# Side-chain changes in a minibinder against an AMP-binding enzyme C-terminal domain

The target is an AMP-binding enzyme C-terminal domain-containing protein from Ecdysozoa, possibly represented by a single domain: MNICMQAVASLYRRLSVAPSELEEVLGKHPQIVDVAVIGIPDDRAGELPRAYVVRKDTDITAENINNYLQDKVSEYKKLKGGIEFVDSIPKSAAGKILRKDLQLLYKTKCSK

The starting design is a 67-residue minibinder: PSDADKERFVNRILDIAEPIIQRIIYRLREALEDEDDDAAERIIRRVIDRILEALERILNRLMDNFP

Folding the sequences together gives this model.
């Protein structure tokens, strides 16, 4: 009936998951010590979320993390930009995540 | 024009618009990197709401002229 309204509502749902929401959800996982999420550019999708995870134990895998997220966030904002395990999350002296350093890390490893 | 034709037209427009809107969101996050995370997200939500309101108005206008 309201084709335009329904289509726009569907798009809103696809746009609605923020990096900070993903960090909050992932930070509750007992095997994740620390986490940061950044948006990476994608020609097809515009932006994809990518997670940098410090794990408690090397047994946790990207599959385990994606399964943990499956019923907690919308399908459209899952970690389609990937998951990278790191030894630490770069932070300022005040404790703020240095997202520019993570963007540089992504560009150095995944660019070209 | 049938409802199926209208739906295909709307979906085609949204397939074009979605990556553009995602890029806008990405640019906003870069511009707001120094802001508090909650404040930045509220700004981004407000921008998304306004973009989608404008998109709905445009789609309704296009549907009025649908051949």
């Amino acid at each position: 009936m309201n084709i335009c309204m329904q289509a726009v509502a569907s798009l809103y749902r696809r746009l609605s998951v923020a990096p900070s929401e993903l960090e909050e959800v992932l930070g509750k996982h007992p095997q994740i010590v620390d986490v940061a999420v950044i948006g990476i550019p994608d020609d097809r999708a515009g932006e994809l979320p990518r997670a940098y995870v410090v794990r408690k134990d090397t047994d946790i895998t990207a599959e385990n993390i994606n399964n943990y997220l499956q019923d907690k966030v919308s399908e459209y904002k899952k970690l389609k930009g990937g998951i990278e395990f790191v030894d630490s999350i770069p932070k300022s002296a005040a404790g703020k995540i240095l997202r520019k350093d993570l963007q540089l890390l992504y560009k150095t490893k995944c660019s070209k | 024009p049938s409802d199926a034709d209208k739906e295909r037209f709307v979906n085609r427009i949204l397939d074009i618009a979605e990556p553009i809107i995602q890029r806008i969101i990405y640019r906003l996050r870069e511009a707001l990197e120094d802001e508090d995370d909650d404040a930045a997200e509220r700004i981004i939500r407000r921008v998304i709401d306004r973009i989608l309101e404008a998109l709905e108005r445009i789609l309704n206008r296009l549907m009025d002229n649908f051949p």

The binder lays two helices across the site. Target residues I3, C4, M5, A7, V8, L11, Y12 and L15 form a largely hydrophobic helical surface, with R14 at its edge. The site continues over the target's strand and loop segment from G39 to E47, and over its basic residues K96, R99 and K100. All structures and binding outcomes here are computed predictions, not experimental measurements.

## Round 1: I25→Y

Following I25→Y, the binder is predicted to bind more weakly than the starting design, which remains the current lead. In helix 1, I25 rests against target L15. The tyrosine variant cannot be placed reliably on the target, so its contacts are unknown. A large ring with a polar tip may fit poorly where a compact aliphatic group sits.

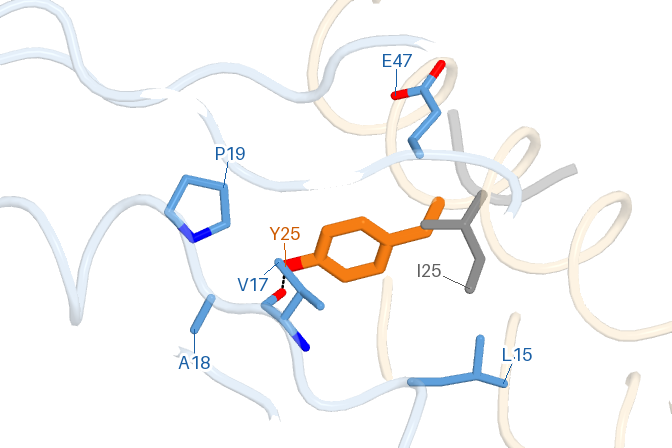
Binder I25→Y near target L15, P19 and E47, with the old side chain in gray, the new one in orange and target residues in blue. Each close-up shows one of several predicted models, with close polar atoms joined by dashes; a bond that most other predictions lack is treated as absent in the text.

## Round 2: P19→I

The modelled interaction between the target and the P19→I variant is essentially unaffected, and the mutation is not kept. Binder P19, in helix 1, only grazes target R44, A45 and G46, whereas isoleucine lies against R44. Binder R23 gains contact with target G46 and a hydrogen bond to the backbone of target D43, while binder E33 loses its bond to the backbone of target K100. These changes may offset each other.

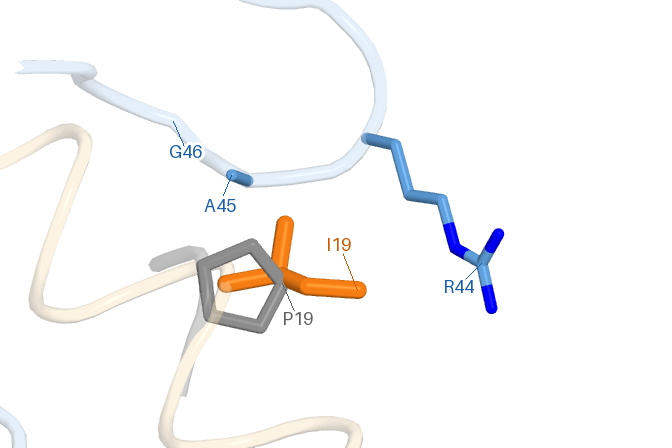
Binder P19→I beside target R44, A45 and G46.

## Round 3: Q22→R

In predicted binding, the Q22→R variant far outperforms the current lead and replaces it. Q22, in helix 1, contacts target L15, A45 and G46. Arginine retains L15 and G46 and brings its positive charge close to target R14. Binder E18 loses its packing against R14 but keeps their salt bridge.

These contacts do not explain the gain, since neighboring like charges normally repel. One possibility is that the longer side chain better fills the space between the target's helix and loop.

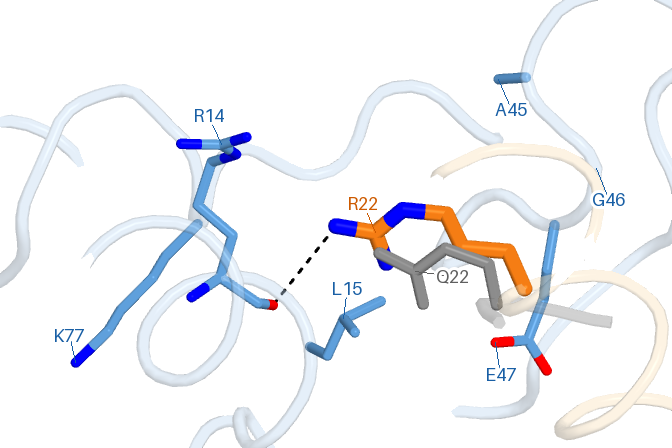
Binder Q22→R among target R14, L15, A45, G46 and E47.

## Round 4: P19→F

Computed binding after P19→F is worse than that of the current lead, so proline stays. In the lead, binder P19 sits against target A45. Phenylalanine spreads along the target loop from D43 to G46, but binder R45 loses its hydrogen bond to target S16, binder I48 loses target Y12, and binder R22 is no longer near target R14. The ring may gain local contact by shifting the rest of the interface.

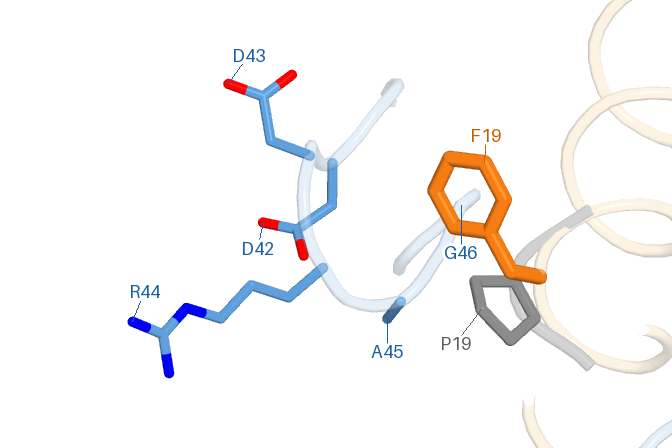
Binder P19→F along target residues D42 to G46.

## Round 5: P19→T/R29→L

For the P19→T/R29→L variant, binding is expected to be far weaker than the current lead's, and both mutations are dropped. In the lead, binder P19 touches target A45, while R29, further along helix 1, contacts the target's own P19 and forms a salt bridge with target E47. No dependable arrangement emerges for the variant. Leucine cannot supply that bridge, but the effects of the two mutations are not separated.

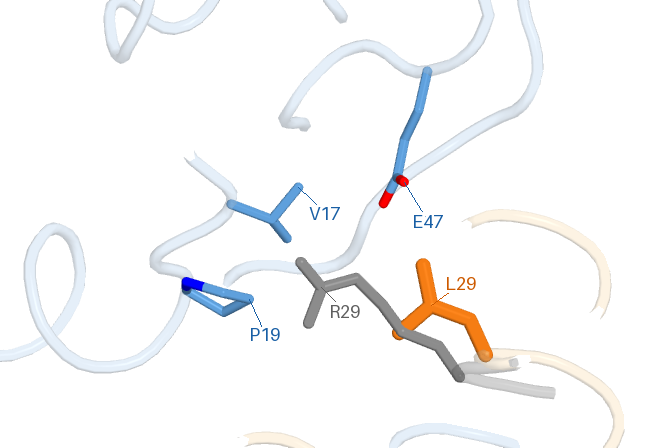
Binder R29→L near target V17, P19 and E47.

## Round 6: P19→G

The model indicates that P19→G greatly weakens the interface, leaving the current lead in place. Proline's contact with target A45 gives way to marginal contact with A45 and G46, and binder R22 again leaves the vicinity of target R14. Glycine offers no side chain for packing and adds backbone flexibility, either of which could loosen this part of helix 1.

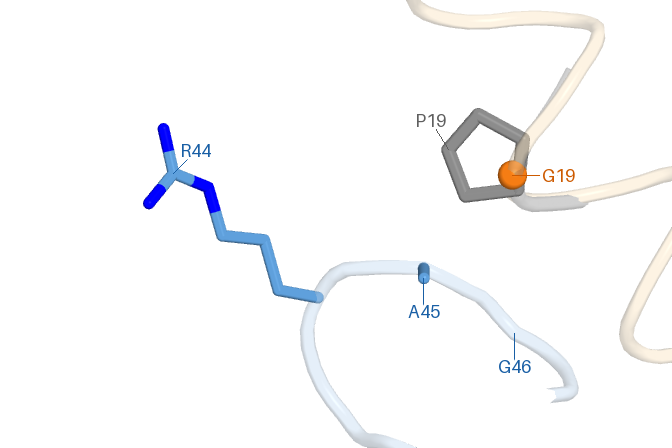
Binder P19→G beside target R44, A45 and G46.

## Round 7: R29→M

Following R29→M, the binder is predicted to bind far more weakly, so arginine is retained. The variant has no trustworthy placement on the target. Methionine is long and flexible and could in principle cover target P19, but it has no charge to pair with target E47. Because this mutation comes alone, it shows that the position matters and suggests that the salt bridge is the reason.

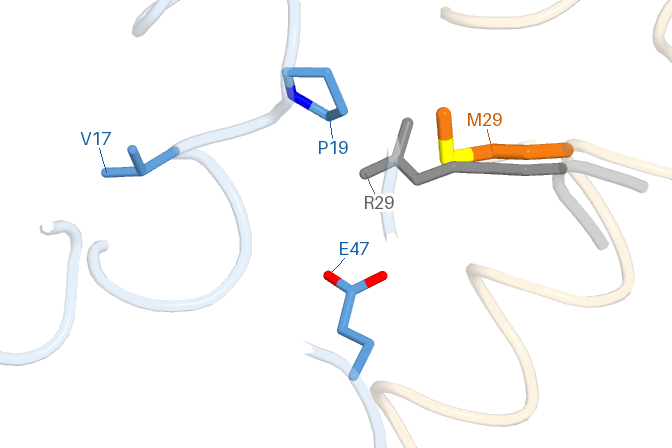
Binder R29→M near target V17, P19 and E47.

## Round 8: V10→I

The computed interaction with the target is about the same after V10→I, which is not carried forward. V10, early in helix 1, contacts target I3. The slightly larger isoleucine also reaches target C4, and elsewhere binder D34 gains a salt bridge with target K100. The additions bring no clear benefit, and either branched hydrophobic residue appears adequate.

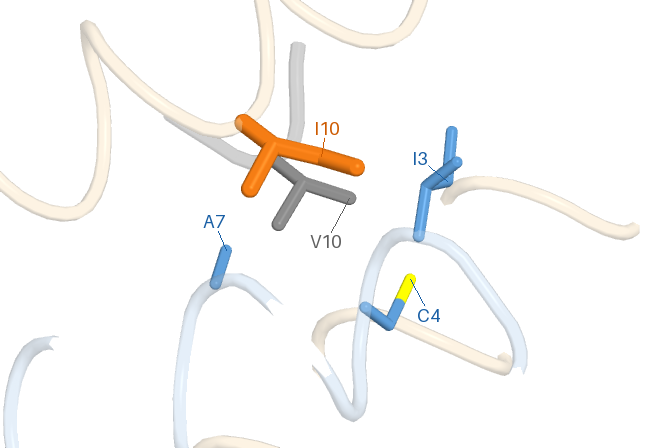
Binder V10→I beside target I3, C4 and A7.

## Round 9: D37→W/L52→F

The D37→W/L52→F variant underperforms the current lead in predicted binding and is set aside. Both positions lie in helix 2. W37 exchanges aspartate's salt bridge with target R99 for packing against target P19 and R99. F52 meets the same target residues as leucine: V8, L11, Y12 and L15.

Elsewhere, binder E41 gains a hydrogen bond to target S20, and binder I48 loses target L15. The missing charge pair, crowding by the phenyl ring, or both could be responsible.

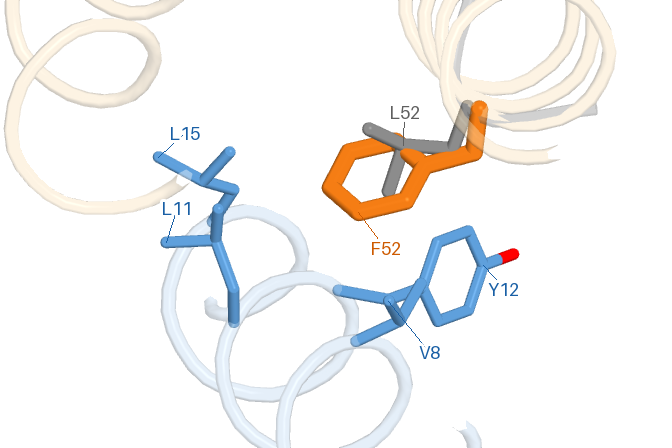
Binder L52→F among target V8, L11, Y12 and L15.

## Round 10: R23→T

Modelled binding after R23→T is on par with that of the current lead, which is unchanged. From helix 1, R23 donates hydrogen bonds to the backbone of target D42 and D43, whereas the shorter threonine only brushes target G46. Those bonds seem to add little, perhaps because water satisfies the same groups about as well.

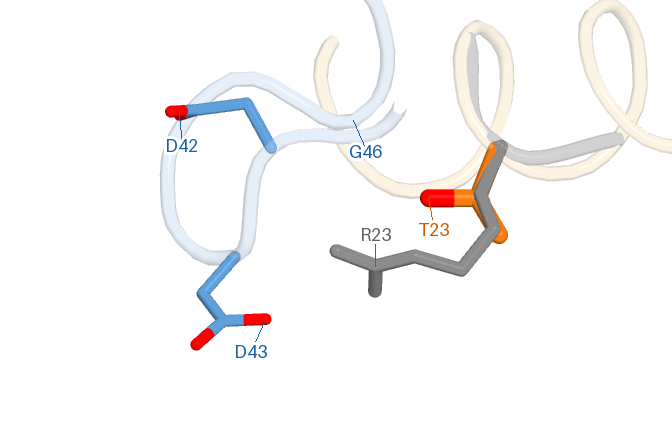
Binder R23→T near target D42, D43 and G46.

## Round 11: R45→W

For the R45→W variant, expected binding is weaker than the current lead's, and the mutation is discarded. Binder R45, in helix 2, hydrogen bonds to the backbone of target S16. Tryptophan gives up that bond and leans on target Y12. The aromatic contact apparently does not compensate for the polar one made by the flexible arginine.

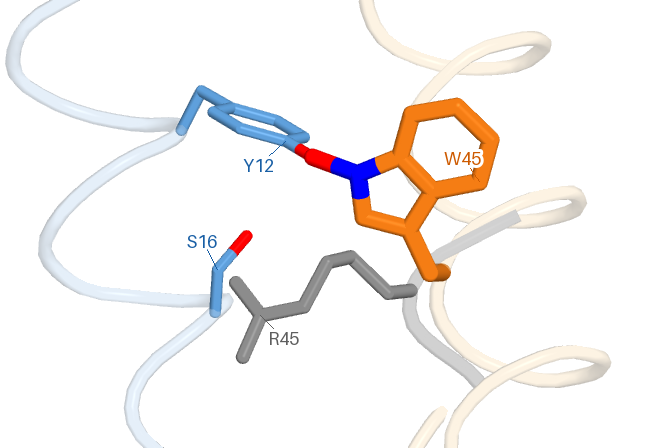
Binder R45→W beside target Y12 and S16.

## Round 12: E18→T

According to the model, E18→T weakens the interface, so glutamate stays. Binder E18, in helix 1, lies against target L11 and forms a salt bridge with target R14. Threonine preserves the L11 contact but is short and neutral, making the lost bridge a likely cause.

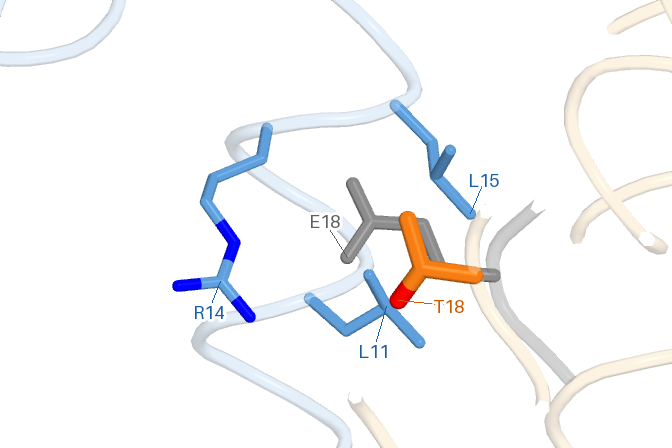
Binder E18→T near target L11, R14 and L15.

## Round 13: K6→D/R29→A

Following K6→D/R29→A, predicted binding is far weaker, and neither mutation is adopted. In the lead, K6 near the start of helix 1 makes only glancing contact with target I3. The variant's position on the target is uncertain, but alanine cannot reproduce R29's bridge to target E47. The result agrees with that of R29→M alone, although the charge reversal at binder position 6 may also contribute.

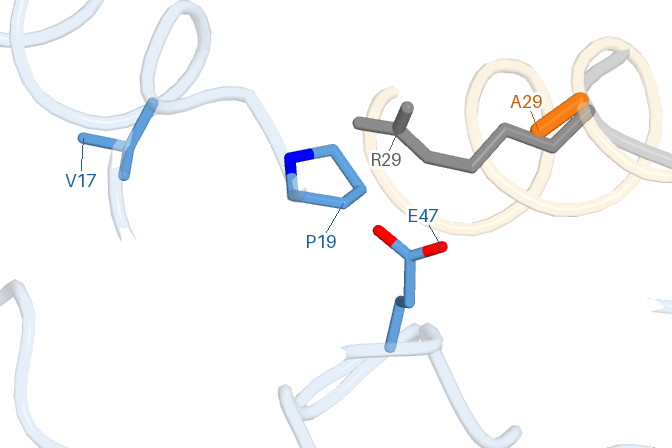
Binder R29→A, laid onto the earlier design's pose, near target V17, P19 and E47.

## Round 14: P19→K/R23→H

The predicted interaction suffers greatly in the P19→K/R23→H variant, and the current lead stands. Lysine trades proline's contact with target A45 for contact with target R44 and a hydrogen bond to the backbone of target D43. Histidine loses R23's backbone bonds and only skims target G46. Binder I48 also loses target Y12, and binder R22 is no longer close to target R14.

The tolerance of R23→T points toward lysine, whose charge may be unwelcome beside target R44, but neither mutation is tested alone.

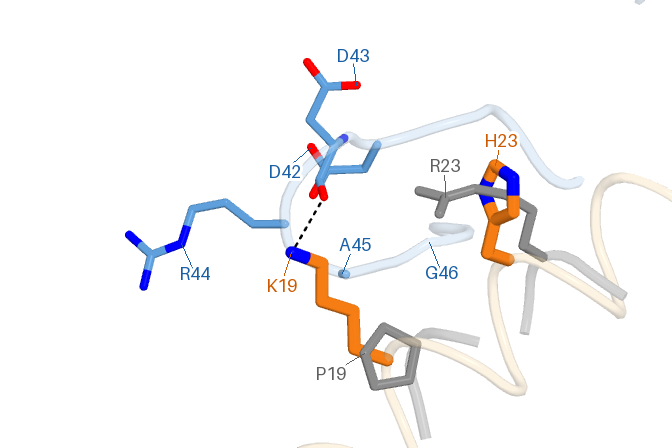
Binder P19→K/R23→H along target residues D42 to G46.

## Round 15: E56→Q

The E56→Q variant's computed binding parallels that of the current lead, and the mutation is not retained. E56, in helix 2, contacts target M5 and V8, while glutamine contacts target C4 and M5. The two side chains are similar in size, and the negative charge appears dispensable against this nonpolar surface.

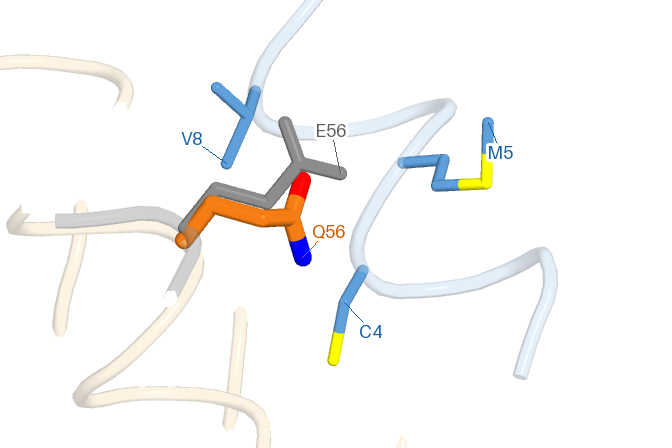
Binder E56→Q beside target C4, M5 and V8.

## Round 16: R22→H/E56→N

Predicted binding after R22→H/E56→N is far worse than that of the current lead, so the pair is rejected. Histidine keeps contact with target L15 and G46, adds target E47, and removes the like-charge approach to target R14. The short asparagine scarcely reaches target C4, M5 and V8. Giving up the arginine gained in round 3 is a plausible cause, but thinner packing at binder position 56 could share the responsibility.

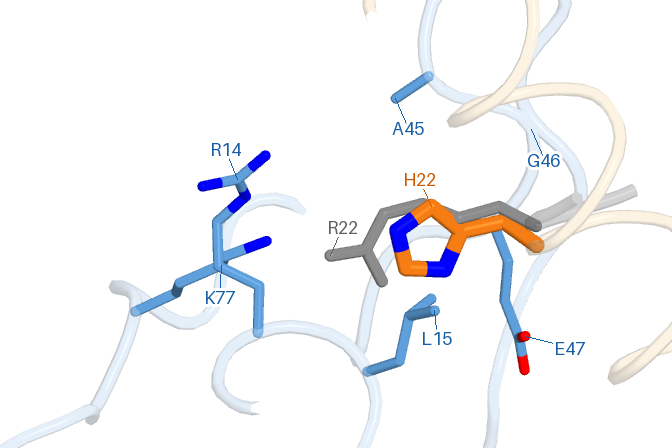
Binder R22→H among target R14, L15, G46 and E47.

## Round 17: E18→D

For the E18→D variant, binding is expected to be weaker than the current lead's, and glutamate again stays. Aspartate keeps both the contact with target L11 and the salt bridge with target R14, so the contacts alone do not account for the loss. Together with E18→T, the result suggests that glutamate's reach matters and that charge alone is insufficient.

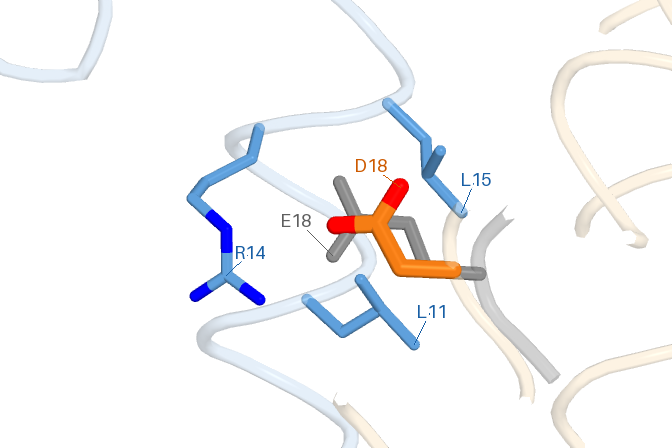
Binder E18→D near target L11, R14 and L15.

## Round 18: P19→L/Y26→K

The model indicates that P19→L/Y26→K greatly weakens the interface, and the current lead is retained. In the lead, binder P19 meets target A45, and Y26 in helix 1 lies across target G39, I40, P41 and E47. The variant yields no reliable bound structure. Replacing a broad ring with a flexible, charged chain probably sacrifices that packing, although binder position 19 is itself sensitive to substitution.

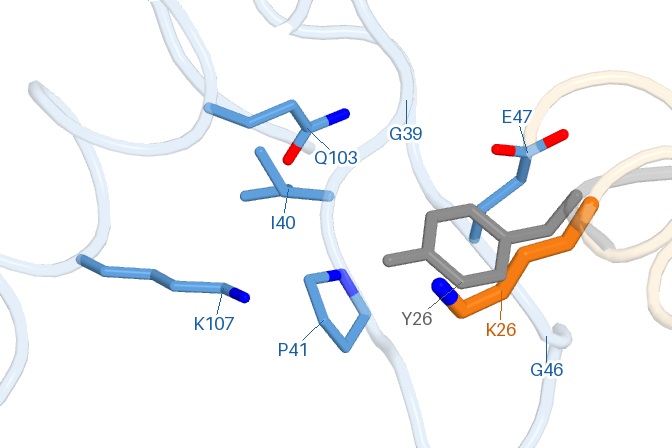
Binder Y26→K near target G39, I40, P41, E47 and K107.

## Round 19: A17→V/E56→L

Following A17→V/E56→L, the binder is predicted to bind more strongly, and this variant becomes the current lead. Position 17, in helix 1, makes no consistent target contact as either alanine or valine. L56 keeps glutamate's contacts with target M5 and V8 and adds target C4.

Leucine suits this nonpolar patch and avoids the cost of stripping water from a carboxylate. It is the likelier source of the gain, but an indirect effect of V17 on the binder's fold cannot be excluded.

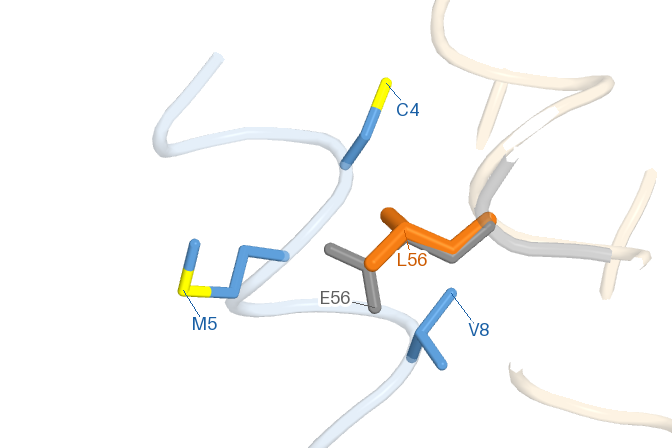
Binder E56→L beside target C4, M5 and V8.

## The final design and what the target favors

The best design overall carries A17→V/Q22→R/E56→L. Its predicted binding is far better than that of the starting design, and its interface is modelled with confidence.

Final sequence: PSDADKERFVNRILDIVEPIIRRIIYRLREALEDEDDDAAERIIRRVIDRILEALLRILNRLMDNFP

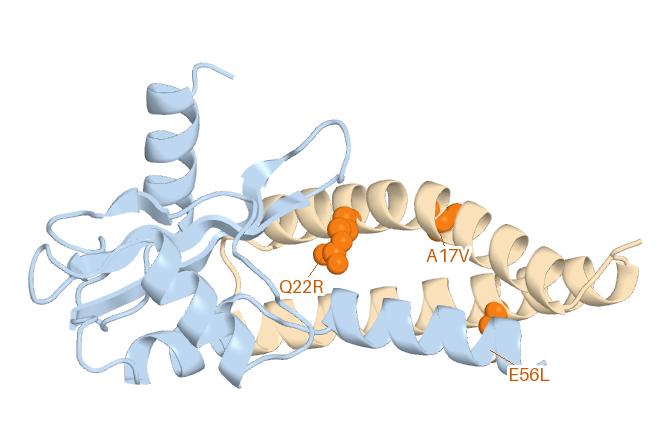
The final complex, with the target in pale blue, the binder in pale orange and side chains that differ from the start as orange spheres.

The predictions favor hydrophobic coverage of the target's helical surface from I3 to L15. Binder V10, L14, I21, I48, L52, L56, L59 and M63 provide it, although most are never varied. Aliphatic side chains appear the safer choice: isoleucine is tolerated at binder position 10 and leucine at 56 is part of an improved pair, whereas tyrosine at 25 is disfavored, as is the pair containing phenylalanine at 52.

Around that surface, the predictions favor long, charged binder residues. Arginine at 22 gives the clearest gain despite its proximity to target R14. Arginine at 29 pairs with target E47, and every variant lacking it fares far worse. Glutamate at 18, facing target R14, is preferred over shorter residues, and arginine at 45 over tryptophan. Binder Y26 against the target's G39 to P41 stretch and binder D37 opposite target R99 also seem worth keeping, though the evidence comes only from paired mutations.

Beside the target loop, the predictions favor keeping proline at binder position 19. Isoleucine is tolerated in the starting background, but glycine and phenylalanine are best avoided. Position 23 accepts threonine in place of arginine. Across the site, they disfavor removing the salt bridges to target R14 and E47, and adding bulky rings that gain local contact at the expense of existing interactions.